The target was a bacterial HEPN domain protein.

Target sequence: MRVEDHIAKAKRIEDTMMQKLDLKEDYETVIENCMLAGTHLLNAVLHKLGITEDNFDLLHSDKPKLDRQVDPEVAEIMAAMKYIEDLRPYHVRGVDPWQPEKGEKCLLSYRKVKEFTERVL

Starting minibinder sequence: PRRIIRDGLREARRELRPYRDRGDAEDLMRILKKLVERRARNAGDAADLERRTDSAVELVLALARAQ

Modelled complex:
């Protein structure tokens, strides 16, 4: 998918989340929104930096499989996406008790990906 | 009230069928069920419950389309 299309989809997801979700109470949906929007932004960055071609998108379900060496800044946003993804087995697929601190870190992790994307693009 | 939720979830499952191969349709159904169940707790009547269920379905379908 082209960089521009990734950015447009990420913005659509983020706008819906901020306008229509309760960021604290709707936490399962917020996790999924951050994961999908963040994955679009990660792919946009990887395409812009030439790490992946536009016809090769990482899927959110694949967990980053870039075993090759990447810049520390790219590794940092991949780690932020891993944090968001790791919430899903317990709180999207499971019913583990929720802790508000996880929601705050989920949103901070998404913002880290977004801020890096804005610096690169 | 439970029929309204069940019918809304059944409709959402049908609408998510085209996205089954993207690997997320089951997780989207899971978050939809949790979203509807939480929002249903504060519904004032059957019309309000139906409106809340339809809104939740639309939110999740919009997310599926943005994948």
């Amino acid at each position: 998918m082209r960089v521009e299309d990734h950015i447009a989809k990420a913005k659509r997801i983020e706008d819906t989340m901020m306008q229509k979700l309760d960021l604290k109470e709707d936490y399962e949906t917020v996790i999924e929104n951050c994961m999908l929007a963040g994955t679009h932004l990660l792919n946009a960055v990887l395409h812009k930096l030439g790490i992946t071609e536009d016809n090769f998108d990482l899927l959110h379900s694949d967990k980053p499989k870039l075993d090759r060496q990447v810049d520390p800044e790219v590794a940092e946003i991949m780690a932020a996406m891993k944090y968001i993804e790791d919430l899903r087995p317990y709180h999207v697929r499971g019913v583990d008790p929720w802790q508000p601190e996880k929601g705050e870190k989920c949103l901070l992790s998404y913002r880290k990906v977004k801020e890096f994307t804005e610096r690169v693009l | 009230p439970r029929r309204i939720i069940r019918d809304g979830l059944r409709e959402a499952r049908r609408e998510l069928r085209p996205y089954r191969d993207r690997g997320d349709a089951e997780d989207l159904m899971r978050i939809l069920k949790k979203l509807v169940e939480r929002r249903a707790r504060n519904a004032g009547d059957a019309a309000d419950l139906e409106r809340r269920t339809d809104s939740a379905v639309e939110l999740v379908l919009a997310l599926a389309r943005a994948q």

All structures and outcomes described here were computed, and none was measured in an experiment.

## Variant 1

The binder edits were I to R at position 31 and R to D at position 39. Predicted binding was far weaker, with no reliable placement on the target. Both positions lay in helix 2, where I31 had packed against target E28, T29, E32 and V92. R39 had hydrogen-bonded to the backbone of target K20 and formed a salt bridge with D26. An aspartate there might repel D26, and arginine might crowd the site at 31, but the effects could not be separated. The starting sequence remained the working design.

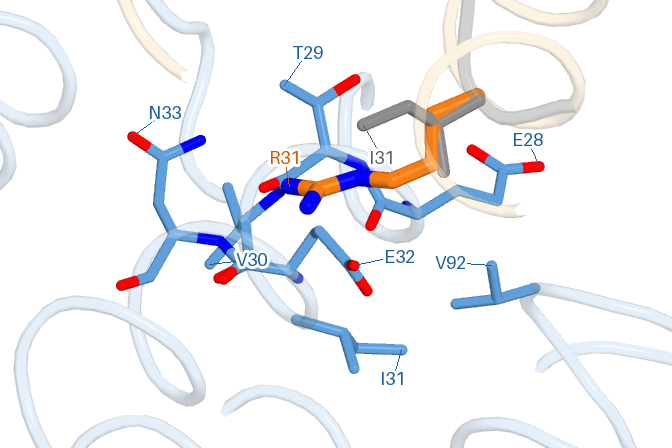
I to R at position 31, laid onto the earlier pose near target E28, T29, E32 and V92, with the old side chain gray, the new one orange and target residues blue. In every panel, a dashed line is a polar contact in that particular model; the discussion ignores those that don't recur across predictions.

## Variant 2

Changing D to Y at position 24 and Q to L at position 67 was expected to hurt greatly. The binder's loop residue D24 had touched and hydrogen-bonded to target H60, while its terminal Q67 had rested on target L36. No dependable complex emerged to show which edit was responsible, and both were dropped.

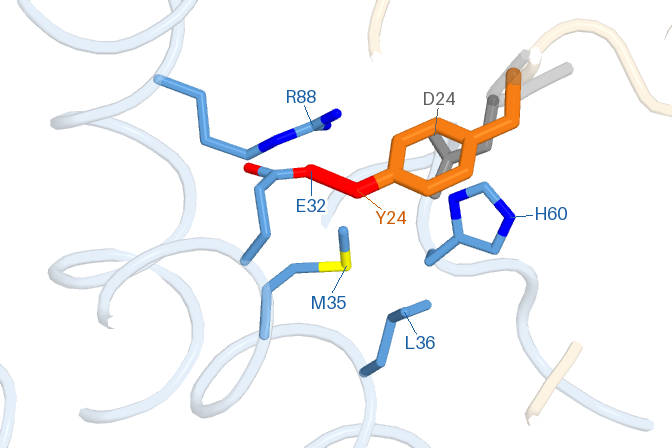
D to Y at position 24, with target E32, L36, H60 and R88.

## Variant 3

With E to Q at position 15, predicted binding was essentially unchanged. This position in binder helix 1 made no lasting target contact as either residue, which probably explained why its charge mattered little. The edit was not kept.

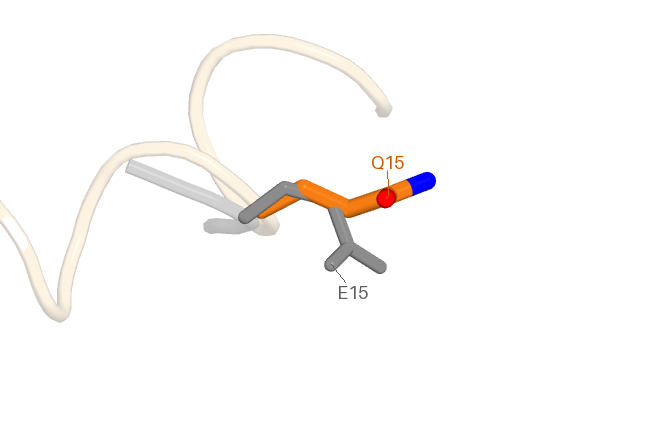
E to Q at position 15, with no target residue close enough to draw.

## Variant 4

D to V at position 24, made alone, was predicted to weaken binding sharply and left the binding arrangement uncertain. Valine, like the tyrosine tried earlier, lacked aspartate's charge and compact hydrogen-bonding group. Losing the bond to target H60 or disturbing the binder's loop could have explained either result. D24 stayed.

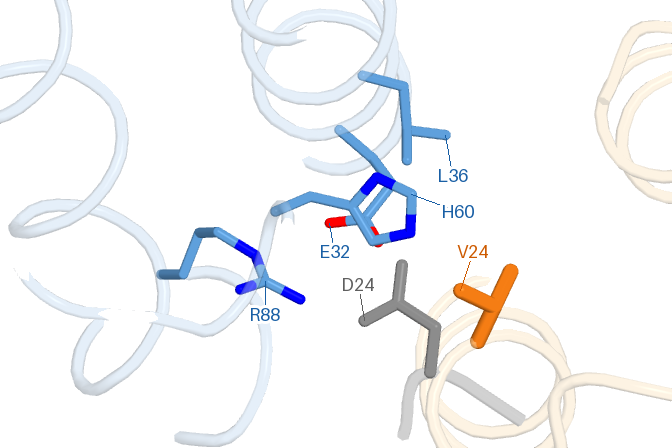
D to V at position 24, with target E32, L36, H60 and R88.

## Variant 5

The variant with R to E at position 30 was predicted to bind more weakly. In helix 2, binder R30 had packed against target R93 despite their shared positive charge. Glutamate only grazed target V92, and binder I31 also lost its packing on target E28. The long arginine's contact surface apparently counted for more than matching opposite charges, and R30 was retained.

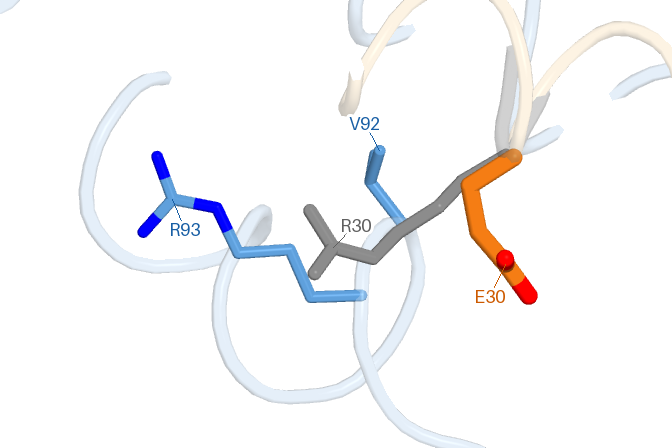
R to E at position 30, with target V92 and R93.

## Variant 6

Three edits in helix 2 came together: D to L at position 27, L to I at position 28 and R to K at position 30. Predicted binding was much weaker, and the binder found no convincing placement. Binder D27 had formed salt bridges with target R88 and R93, although it also sat near the acidic E32. Leucine could not supply those bridges. However, binder L28, which brushed target E32, and R30, which lay against R93, had changed too, so the cause stayed open. None was kept.

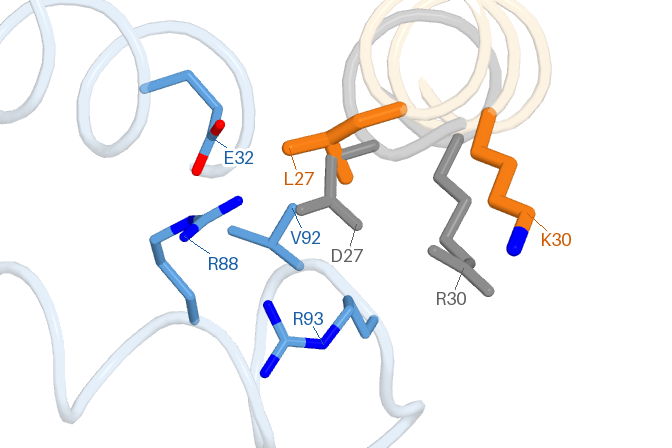
D to L at position 27 and R to K at position 30, with target E32, R88, V92 and R93.

## Variant 7

R to K at position 39 and L to E at position 59 were together expected to hurt badly. No trustworthy complex was obtained. Lysine preserved the charge at 39 but may not have reached both target D26 and the K20 backbone as arginine had. In helix 3, glutamate replaced a leucine that had packed on target K20, possibly sacrificing nonpolar contact. The pair was discarded.

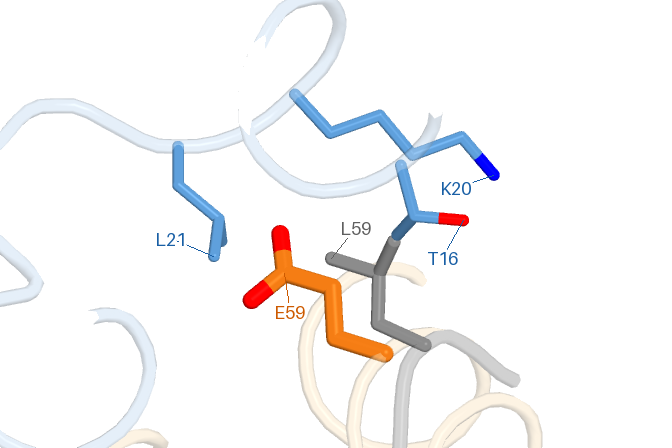
L to E at position 59, with target T16, K20 and L21.

## Variant 8

On its own, R to F at position 39 made predicted binding far weaker, with no well-defined placement. A phenyl ring could neither pair with target D26 nor donate a hydrogen bond to the K20 backbone. This suggested that those polar contacts anchored the binder, and the working design kept R39.

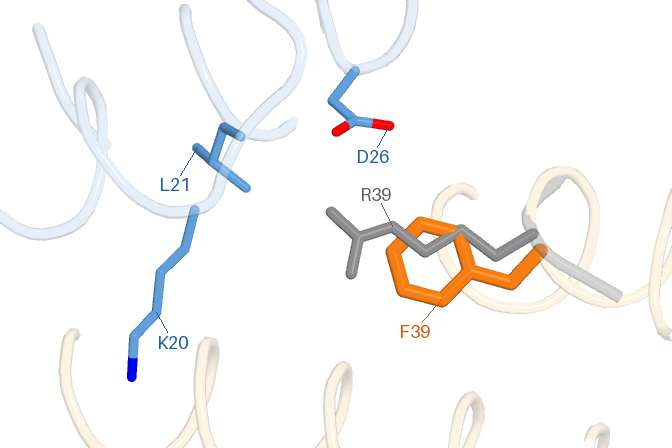
R to F at position 39, laid onto the earlier pose near target K20, L21 and D26.

## Variant 9

Changing L to E at position 28 was predicted to weaken binding greatly. Binder L28 had made only marginal contact with target E32, yet the variant could not be positioned reliably. The new acid may have repelled E32, or the leucine may have supported the binder's own fold. L28 stayed.

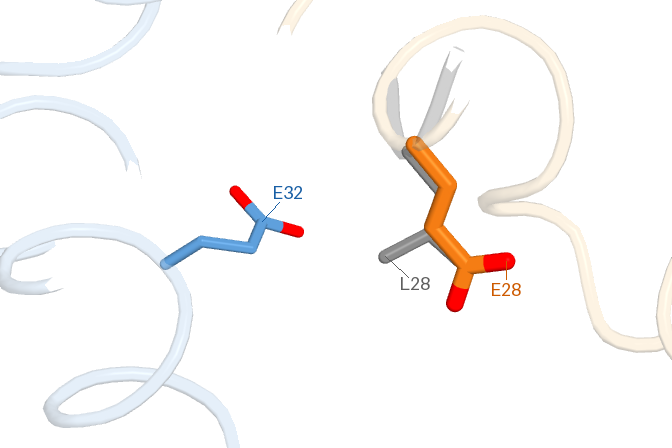
L to E at position 28, with target E32.

## Variant 10

The edits were D to E at position 27 and R to K at position 30. This variant was predicted to bind much more weakly and had no credible placement. Both charges were preserved, so the fit against target R88 and R93 probably depended on side-chain length and shape. Lysine at 30 had also appeared in variant 6, but neither variant isolated it. Both edits were dropped.

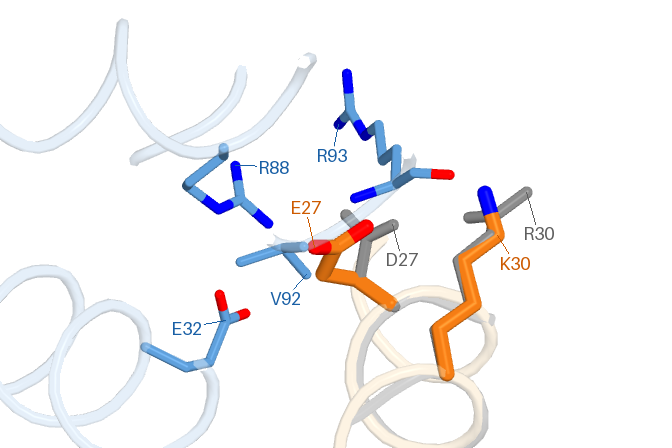
D to E at position 27 and R to K at position 30, laid onto the earlier pose near target E32, R88, V92 and R93.

## Variant 11

This variant combined R to H at position 39, L to A at position 59 and R to Y at position 65. Predicted binding fell steeply. Binder H39 touched and hydrogen-bonded to target D26, but the salt bridge and the bond to the K20 backbone were gone. In helix 3, A59 still touched target K20, and Y65 kept a backbone hydrogen bond to target K9.

Elsewhere, binder L35 gained packing on target L21, and binder E58 formed a salt bridge with target K20. Binder D27 moved away from target E32, while I31 lost contact with target E28. The new contacts apparently did not compensate for the losses, and the working design was unchanged.

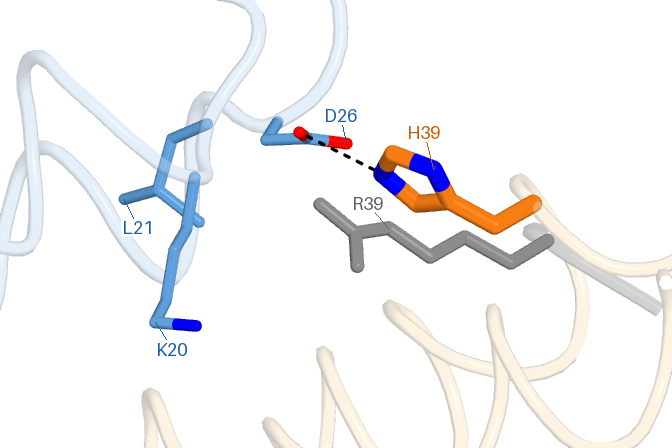
R to H at position 39, with target K20, L21 and D26.

## Variant 12

With A to Q at position 66 and Q to L at position 67, predicted binding was stronger. At the end of helix 3, binder A66 had packed on target I13 and hydrogen-bonded to H40 through its backbone. Glutamine kept both contacts, added packing on target K9 and R12, and hydrogen-bonded to R12. Binder L67 still rested on target L36, now as a nonpolar partner. Either edit could have contributed, and both entered the working design. Leucine's acceptance here also pointed to position 24 as the likelier problem in variant 2.

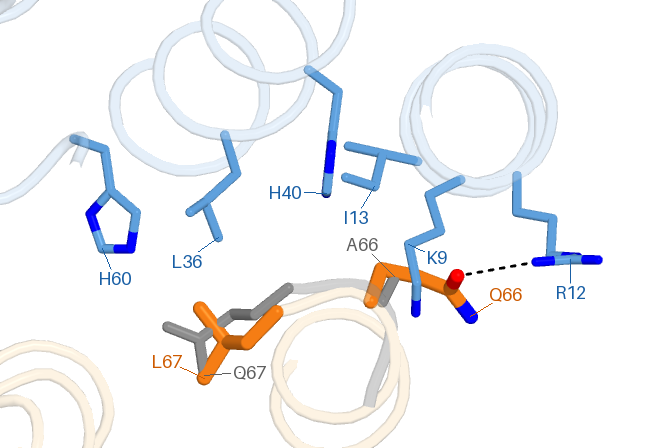
A to Q at position 66 and Q to L at position 67, with target K9, R12, I13, L36 and H40.

## Variant 13

The variant carrying I to V at position 31 was predicted to bind more tightly. Binder V31 packed against the same target residues as isoleucine had: E28, T29, E32 and V92. The contacts therefore did not explain the gain, though a slightly smaller side chain may have fitted more comfortably. The edit was carried forward.

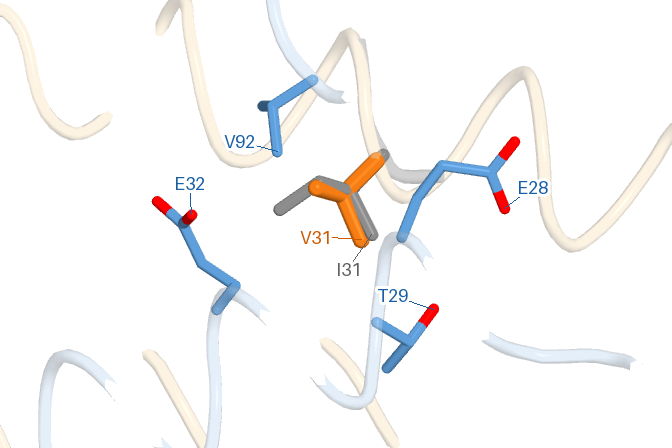
I to V at position 31, with target E28, T29, E32 and V92.

## Variant 14

A to V at position 25, D to R at position 54 and Q to E at position 66 were together expected to help. Binder positions 25, in helix 2, and 54, in helix 3, had no persistent target contact before or after. E66 retained glutamine's packing and backbone bond, and formed salt bridges with target K9 and R12. Binder D27 also gained packing on target V92. An acid suited the basic patch chemically, but its contribution was not isolated. All three edits joined the working design.

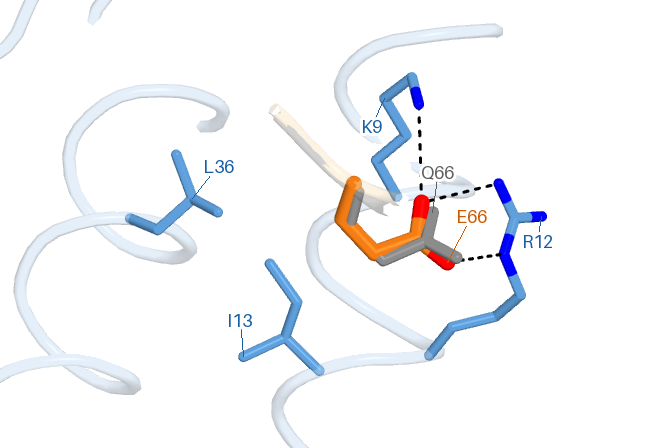
Q to E at position 66, with target K9, R12, I13 and L36.

## Variant 15

The edits were L to M at position 28, R to M at position 39 and E to K at position 66. Predicted binding was far weaker, and the arrangement of the complex became uncertain. Methionine at 39 could not reproduce the polar contacts with target D26 and K20, while lysine at 66 would have brought positive charge beside target K9 and R12. Either could have accounted for the loss, and the effect of binder M28 was unknown. None was kept.

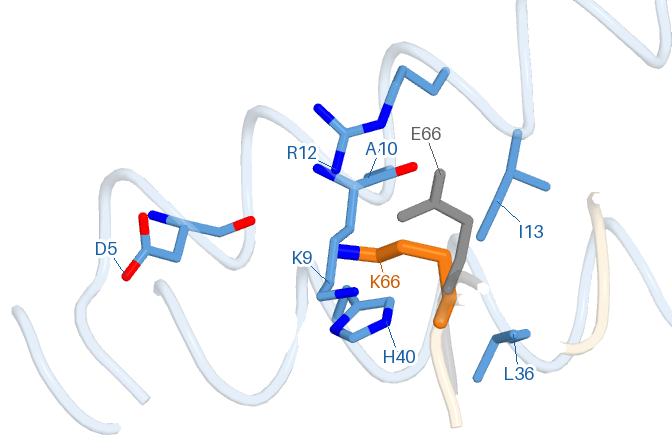
E to K at position 66, laid onto the earlier pose near target K9, R12, I13 and H40.

## Variant 16

L to A at position 32 and E to Q at position 66 left predicted binding about the same. Binder position 32, in helix 2, had no stable target contact either way. Q66 kept the packing but exchanged the salt bridges for a hydrogen bond to target R12. Binder V31 lost contact with target V92, and binder R38 with target Y27. Unless the edits offset each other, the charge at 66 seemed dispensable, leaving the source of variant 14's gain unclear. Neither edit was adopted.

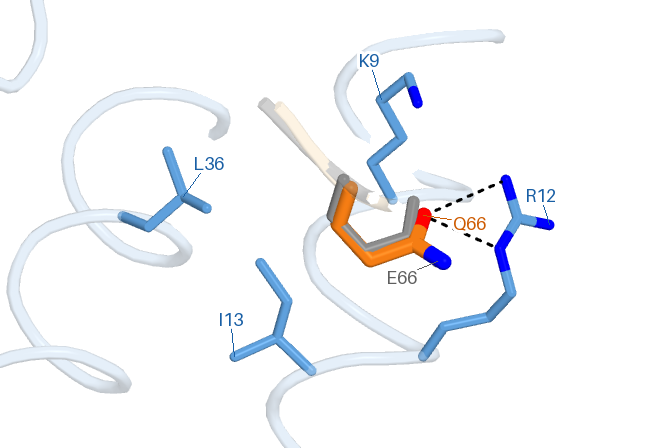
E to Q at position 66, with target K9, R12, I13 and L36.

## What the predictions favored

Variant 14 was the best design overall and was predicted to bind far more tightly than the start, with a confidently modelled interface. It carried the new residues V25, V31, R54, E66 and L67.

Final sequence: PRRIIRDGLREARRELRPYRDRGDVEDLMRVLKKLVERRARNAGDAADLERRTRSAVELVLALAREL

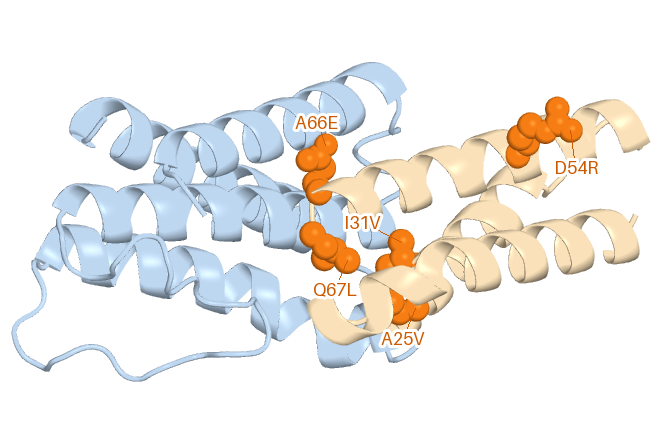
The final complex, with the target pale blue, the binder pale orange and side chains that differ from the start as orange spheres.

Along binder helix 2, the predictions favored aspartate at 27 between target R88 and R93, arginine at 30 against R93, and a compact nonpolar valine at 31. Arginine at 39 linked target D26 and the K20 backbone, and every variant replacing it fared far worse, although only phenylalanine was tried alone. The preceding loop favored aspartate at 24, which paired with target R93 in the final model. Binder K34, L35, R38 and L63 also carried the interface but were never varied.

At the binder's far end, the predictions favored glutamate or glutamine at 66, reaching target K9, R12 and I13, alongside leucine at 67 against target L36. They argued against hydrophobic replacements at 24 or 39, acids at 28 or 30 and, less directly, lysine at 66. Around target R88 and R93, preserving the binder's charges was not enough, and side-chain shape appeared to matter as well.